A glutamine on a β-strand, flanked by a leucine and several charged side chains, lay at the centre of the site studied on an NAD(P)-dependent oxidoreductase from Escherichia coli. The binder was a 124-residue nanobody. All structures and outcomes were computational predictions, untested by experiment.

Target sequence: GYWGESHGCELQGKRIGLVGYGNIGKILAKRLSGFDVELLAFDKQPDYQVADKAGVQFVSIEDIFMQSHVIIVLLPFSSGLENFISHKYLSMMRNGALIINVARGKLLD

Starting nanobody: QVQLQESGGGLVQAGGSLRLSCAASGRSISTYNMGWFRQAPGKEREFVAAIYGLSGRTYDADSVKGRFAISRDNAKNTVYLQMNSLKPEDTAVYYCAAARGSFRPSDLEKYKYWGQGTQVTVSS

In silico complex, binder last:
């Protein structure tokens, strides 16, 4: 049907922001590199060596939310990270942007 | 659609300097990854330097590290290659290239837009 058609084409030219660039983020970036997308990441410990090979650009958390058409939250679950994604960051999102939270829901307000 | 035009090439003696310019038109290049490549006679086109569009992080080929520097002026929609301490082996046609997307900066097959090139000749 129409909904299953051309999902890869819907990503063409889009910016995808990764919050967290650990093992899962690196795997996801590798798989997304097969699409015509721009990959942005935020991480407290940027792995430039791996990111450079994948063409991932490290930017601020504010830029992730302001610049991305799709935001994927990949932060590991931790009691210290609850509500990390606040109303402030969500209000910076582009109109119509999609946020995908693969962490437990307590990271989003 | 981005159109690229290189300039600044010419004949220079070894040890000298040149600054190449790549003027872009059609669209702003402020979010494009920009690269410089070169091709000497009888050789394949090779990576020289690149700058990421959003982060501004730069990359240099080992053969030019410390001697060449890429930079960008968004107000002029122009990318530069400052070339210092030139050597005869730097003699080549230099090409400016641009693309959006995520790819290793040295992967010439990933660049979508290319200029016509500018000749740099370094005499001994």
């Amino acid at each position: 049907g129409y909904w299953g058609e051309s999902h890869g084409c819907e990503l063409q030219g889009k910016r995808i922001g990764l919050v967290g660039y650990g093992n899962i983020g690196k795997i996801l970036a590798k798989r997304l590199s097969g699409f015509d997308v721009e990959l942005l990441a935020f991480d407290k410990q940027p792995d430039y060596q791996v990111a450079d090979k994948a063409g991932v650009q490290f930017v601020s958390i504010e830029d992730i939310f302001m610049q991305s058409h799709v935001i994927i939250v990949l932060l590991p679950f931790s009691s210290g990270l609850e509500n990390f994604i606040s109303h402030k960051y969500l209000s910076m999102m582009r109109n119509g942007a999609l946020i995908i939270n693969v962490a437990r829901g307590k990271l989003l307000d | 659609q981005v159109q690229l035009q290189e300039s600044g090439g010419g004949l220079v003696q070894a040890g000298g300097s040149l600054r190449l310019s790549c003027a872009a038109s059609g669209r702003s290049i402020s979010t494009y990854n920009m690269g410089w490549f070169r091709q000497a006679p009888g050789k394949e086109r090779e990576f020289v330097a690149a700058i990421y569009g959003l982060s501004g992080r730069t990359y240099d080929a080992d053969s030019v590290k410390g001697r060449f520097a890429i930079s960008r002026d968004n107000a002029k929609n122009t990318v530069y290659l400052q070339m210092n301490s030139l050597k005869p082996e730097d003699t080549a046609v230099y090409y400016c290239a641009a693309a959006r997307g995520s790819f290793r900066p040295s992967d010439l097959e990933k660049y979508k837009y290319w200029g016509q090139g500018t000749q740099v000749t370094v005499s001994s």

Residues were numbered sequentially along each chain, without an antibody scheme. In the starting model, the first working design, the binder's CDR2 loop gathered Y52, L54 and S55 around that glutamine, target Q57, while its R57 and Y59 engaged target D52. From CDR3, R100 paired with target E38 and S102 hydrogen-bonded to the target's backbone.

## Variant 1

With S55E, R100V and S102A, the binder was predicted to hold the target less firmly. No reliable binding arrangement emerged. Valine could not reproduce the salt bridge to target E38, and glutamate brought charge beside target Q57, but their effects could not be separated.

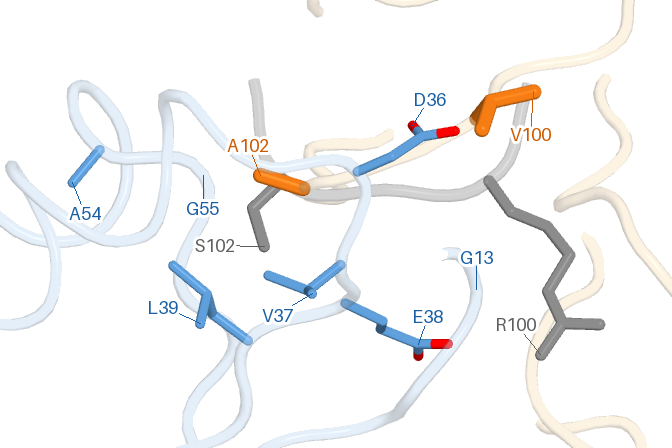
S102A and R100V near target V37, E38 and L39, with old side chains gray, new ones orange and target residues blue. Throughout, dashed lines are the polar contacts of just the one model drawn; a bond that most other predictions lack is treated as absent in the text.

## Variant 2

When L54S and R104F were introduced, predicted binding weakened. The binder's placement became uncertain. Serine may have given up leucine's nonpolar contact with target L40, while phenylalanine replaced a flexible, charged side chain beside target K53.

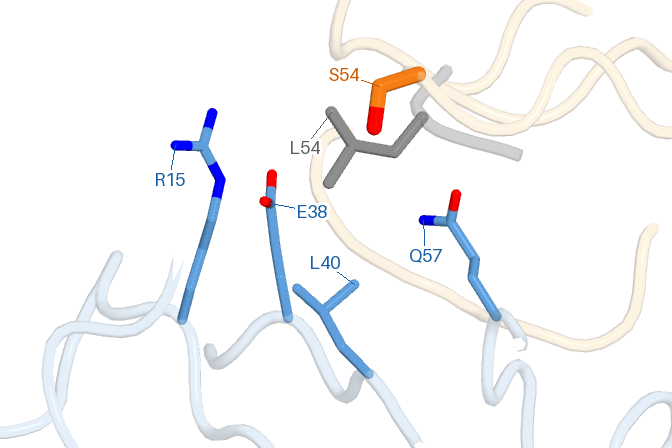
L54S, overlaid on the earlier pose, near target L40 and Q57.

## Variant 3

The computed effect of N33L and R100N was unfavorable for binding. N33, in CDR1, had only grazed target Q57, so removing the charge opposite target E38 seemed the likelier cause, although the model was too uncertain to tell.

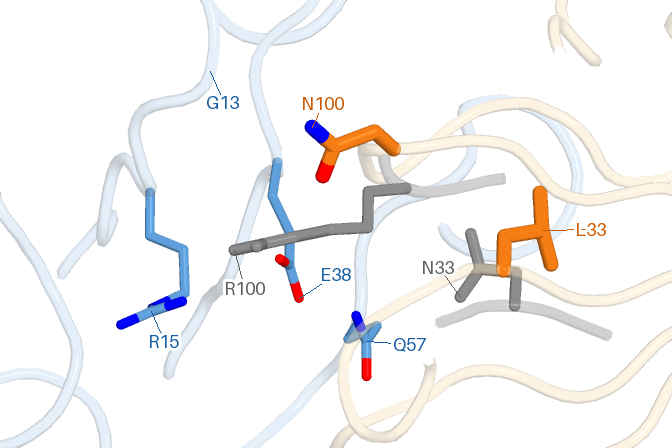
R100N and N33L near target R15, E38 and Q57.

## Variant 4

With Y52L alone, the modelled binder held the target less firmly and lacked a dependable orientation. Tyrosine had rested against target G55 and Q57. A flat ring may have fitted over the glycine's exposed backbone better than branched leucine could.

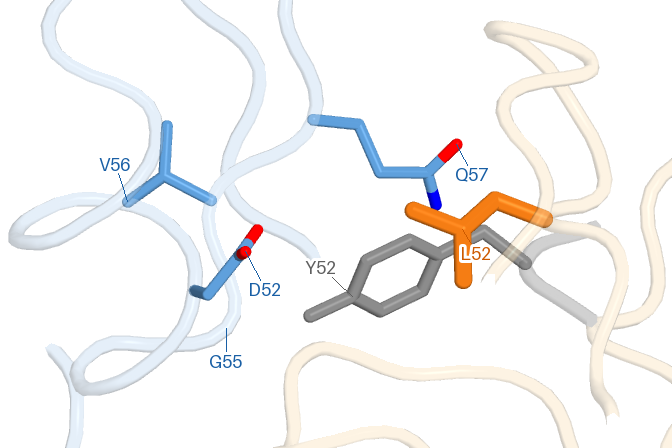
Y52L near target G55 and Q57.

## Variant 5

Introducing L54F improved predicted binding. Phenylalanine kept leucine's contact with target L40 and the backbone hydrogen bond to target Q57, and added packing against target R15, Q57 and Q67. The broader ring probably covered more of the strand surface, including the aliphatic stems of polar side chains. Binder N33 also gained a hydrogen bond to target Q57. This variant became the working design.

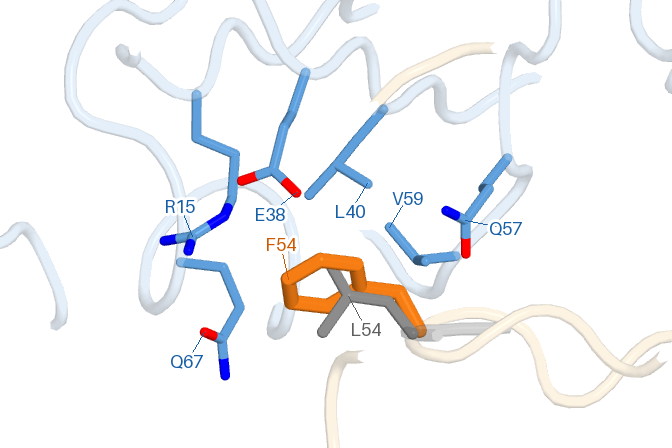
L54F among target R15, L40, Q57 and Q67.

## Variant 6

R57G with R100L was strongly unfavorable for predicted binding, and left the complex poorly defined. The arginines had formed salt bridges with target D52 and E38 respectively, and R57 had also lain against target Y48. Removing both plausibly cost the binder its charge complementarity.

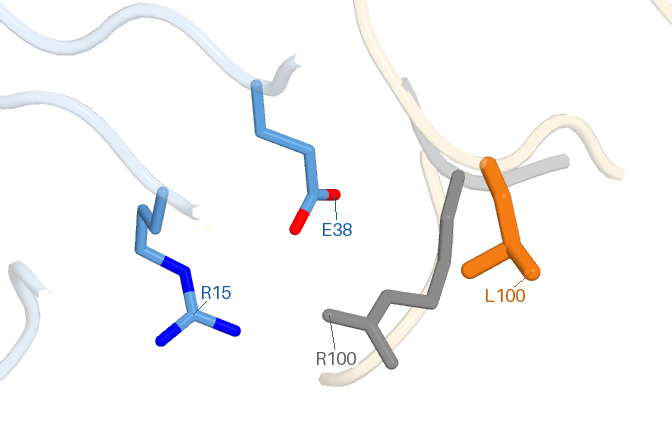
R100L, overlaid on the earlier pose, near target R15 and E38.

## Variant 7

With Y52Q, S102A and R104N, the binder was expected to hold less firmly. Glutamine still lay against target Q57, and alanine exchanged serine's contacts with target L39 and G55 for a main-chain hydrogen bond to target V37. Binder N104 found no steady partner, and R100 stopped packing against target E38.

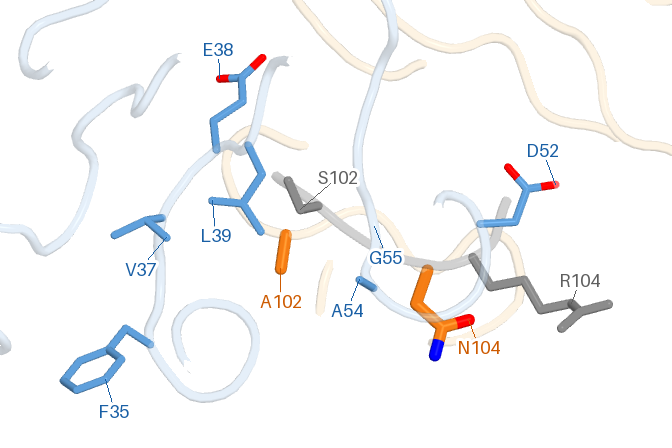
S102A and R104N near target V37, L39 and G55.

## Variant 8

When R100N and R104G were introduced, predicted binding weakened greatly, with no trustworthy placement. Binder R104 had only skimmed the target, but glycine may have loosened CDR3 just as the loop lost its salt bridge to target E38.

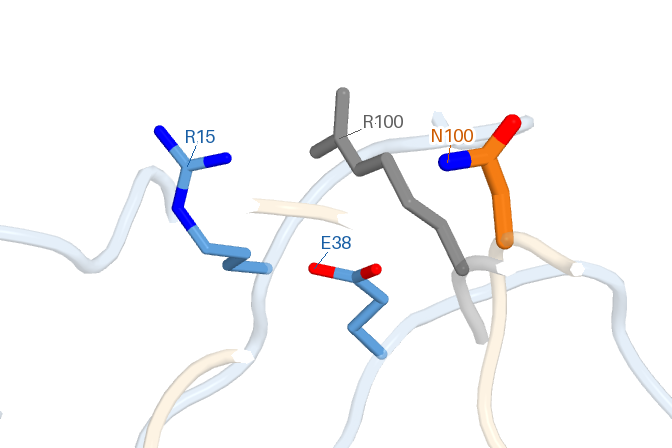
R100N near target R15 and E38.

## Variant 9

The computed effect of Y52L, F54L and R104W on binding was strongly unfavorable. No contacts could be assigned, but leucine had already fared worse than the aromatic residue at both CDR2 positions. The tryptophan's share remained unknown.

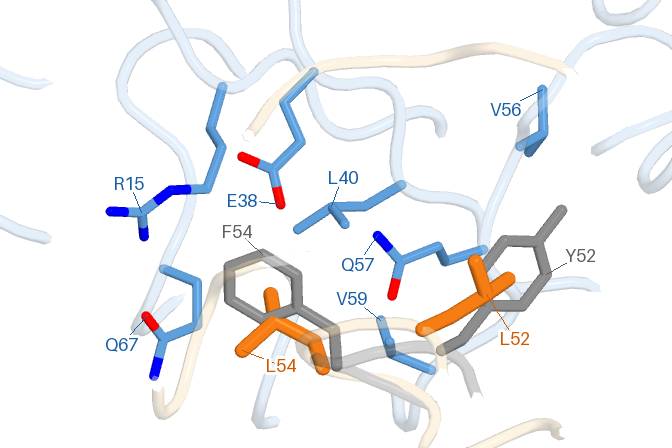
F54L and Y52L near target L40 and Q57.

## Variant 10

With S102A and R104N, the binder was predicted to hold the target more firmly. Alanine lacked serine's hydrogen bonds to target L39 and G55 but stayed packed against both, and bonded main chain to main chain with target V37. Its methyl group may have suited this close approach. Binder N104 settled against target K53 and F54 reached target E38. Binder R100 lost its packing and salt bridge with target E38, but also left the like charge of target R15.

Both substitutions were carried forward. Variant 7 differed only by Y52Q, which was therefore detrimental in that setting.

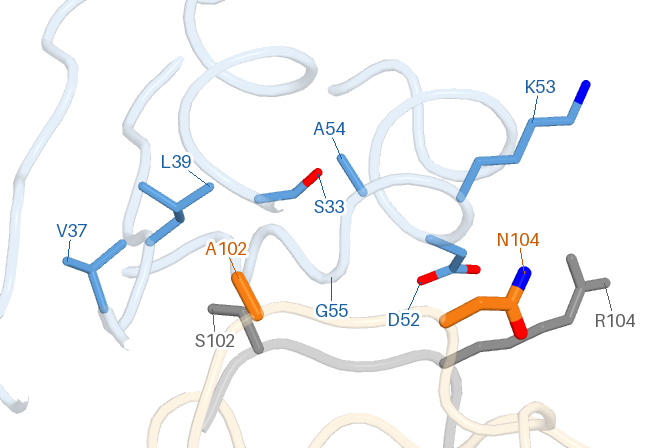
S102A and R104N near target V37, L39, K53 and G55.

## Variant 11

Introducing F54L, S55A and Y59F greatly weakened modelled binding and left the orientation unresolved. Surrendering the ring over target L40 probably contributed. The other substitutions removed hydroxyl groups near target Q57 and D52.

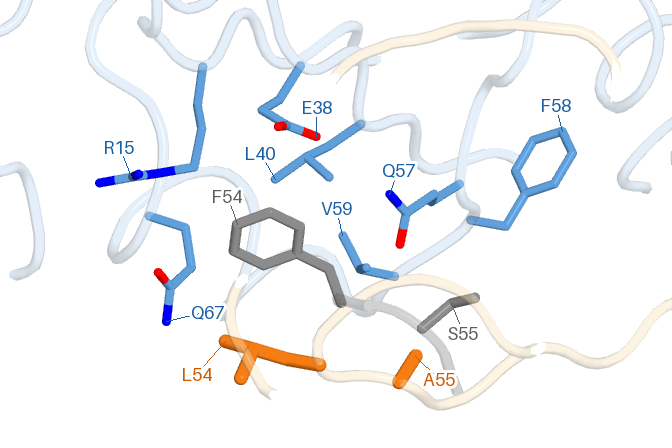
F54L and S55A, overlaid on the earlier pose, near target L40 and Q57.

## Variant 12

Y52D with N104F was strongly unfavorable for predicted binding. Tyrosine had by then acquired a hydrogen bond to target D52, whose carboxylate might have repelled an aspartate. No dependable complex was available to confirm this or to gauge the phenylalanine.

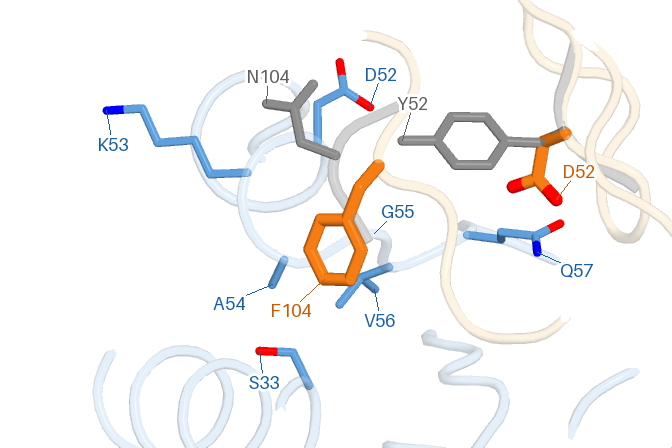
Y52D and N104F, overlaid on the earlier pose, near target D52, K53 and Q57.

## Variant 13

With Y52R and F103L, the modelled binder held far less firmly and could not be placed reliably. Arginine might have paired with target D52, but any such benefit was apparently outweighed, perhaps by the loss of two rings near target G55.

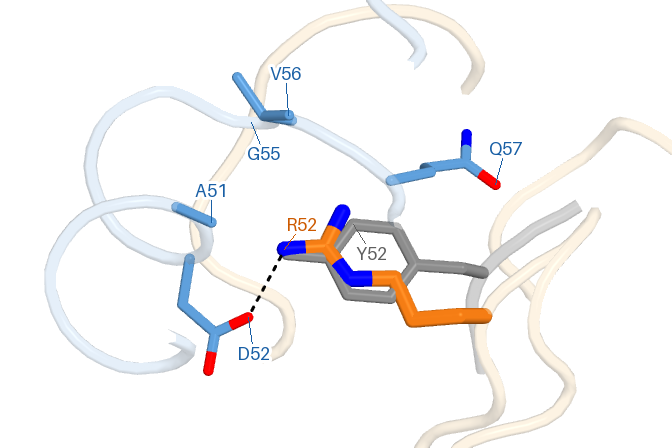
Y52R near target D52, G55 and Q57.

## Variant 14

When Y52Q, P105I and L108I were introduced, predicted binding improved, and all three entered the working design. Glutamine retained contact with target Q57 but lost tyrosine's contacts with target D52 and G55, and neither isoleucine touched the target steadily. The contacts did not explain the gain. Since Y52Q had been costly earlier, a change in CDR3 conformation was one possibility.

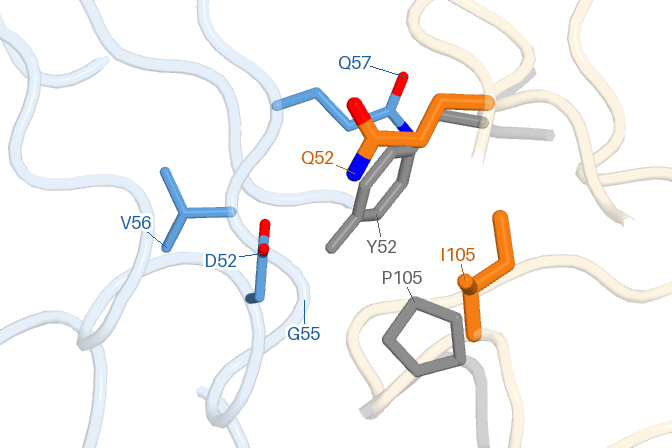
Y52Q and P105I near target D52, G55 and Q57.

## Variant 15

The computed effect of N33Y, S55N and F103Y on binding was strongly unfavorable. The new geometry was uncertain, but every substitution added bulk. Crowding may have disrupted the hydrogen bonds from binder N33 and S55 to target Q57.

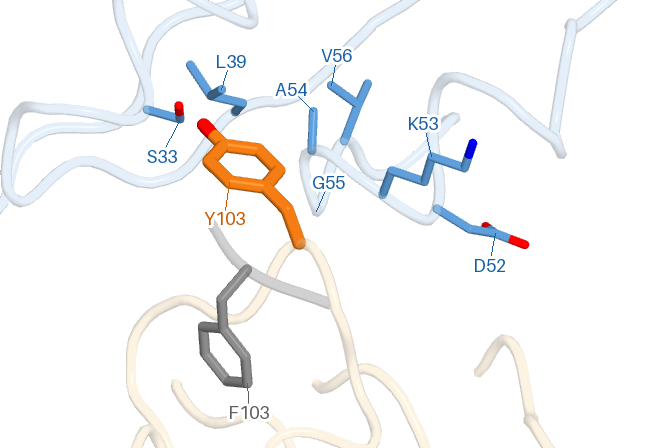
F103Y, overlaid on the earlier pose, near target D52, K53 and A54.

## Variant 16

With Q52I, G101N and N104F, the binder was predicted to hold far less firmly, in no well-defined arrangement. Two amides became hydrophobic groups beside polar target residues, and the glycine that had brushed target V37 and E38 gained a side chain for which there may have been no room.

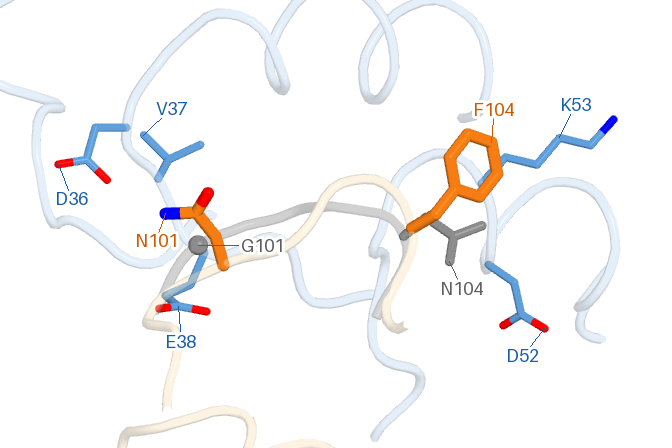
G101N and N104F, overlaid on the earlier pose, near target V37, E38 and K53.

## Variant 17

Introducing S106L and K112P left predicted binding essentially unchanged. Neither CDR3 position made lasting contact with the target before or after, which probably explained the tolerance. The substitutions were not kept.

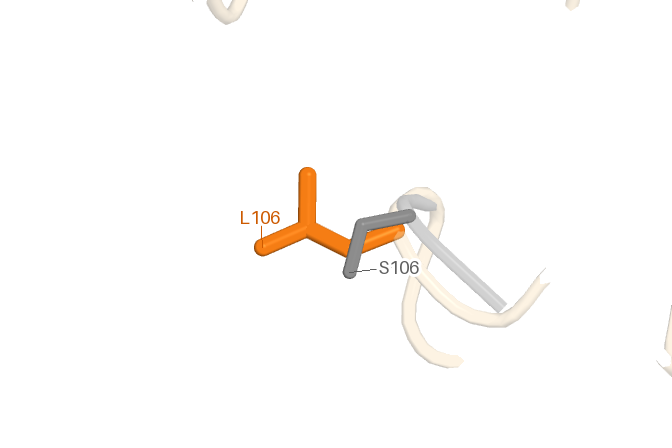
S106L, with no target residue close enough to be drawn.

## Variant 18

Q52Y with F103D was strongly unfavorable for computed binding and gave no convincing complex. Tyrosine had served in earlier working designs, so suspicion fell on the aspartate, which put a negative charge where phenylalanine had lightly touched target D52 and its neighbours.

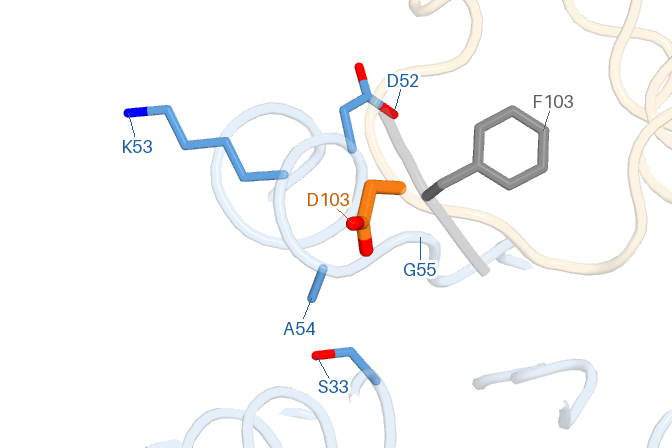
F103D near target D52, K53, A54 and G55.

## The resulting interface

Variant 14 was the best design overall, carrying Y52Q, L54F, S102A, R104N, P105I and L108I. Its predicted binding was far better than that of the starting nanobody, and its interface was modelled with moderate confidence.

Final sequence: QVQLQESGGGLVQAGGSLRLSCAASGRSISTYNMGWFRQAPGKEREFVAAIQGFSGRTYDADSVKGRFAISRDNAKNTVYLQMNSLKPEDTAVYYCAAARGAFNISDIEKYKYWGQGTQVTVSS

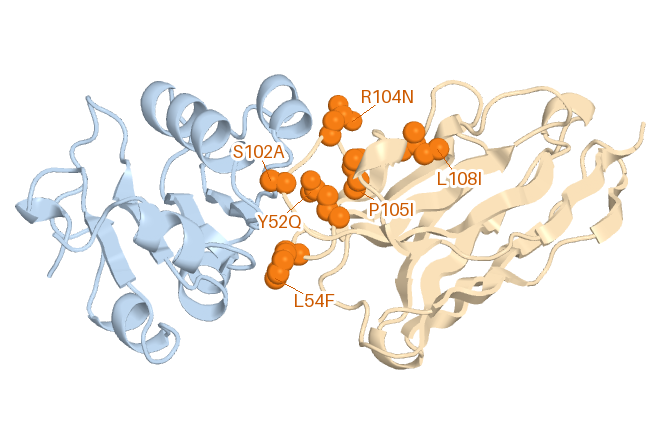
The final complex, with the target pale blue, the binder pale orange and the substituted side chains as orange spheres.

The predictions favored a binder that surrounded target Q57, through hydrogen bonds from N33 and backbone hydrogen bonds at positions 54 and 55. The clearest preference was for phenylalanine at binder position 54, spread over target L40 and its neighbours. Position 52 depended on context: tyrosine outperformed leucine and glutamine in direct comparisons, and glutamine succeeded only alongside P105I and L108I. In CDR3, a small A102 against target L39 and G55 was favored together with a polar N104.

Around this centre, binder R57 and Y59 engaged target D52, and R100 again formed its salt bridge with target E38 in the final model. The predictions favored keeping both arginines and avoiding charge at binder position 52, replacements for G101 or F103, and large aromatic residues at 104, although each of these cautions rested on variants with several substitutions.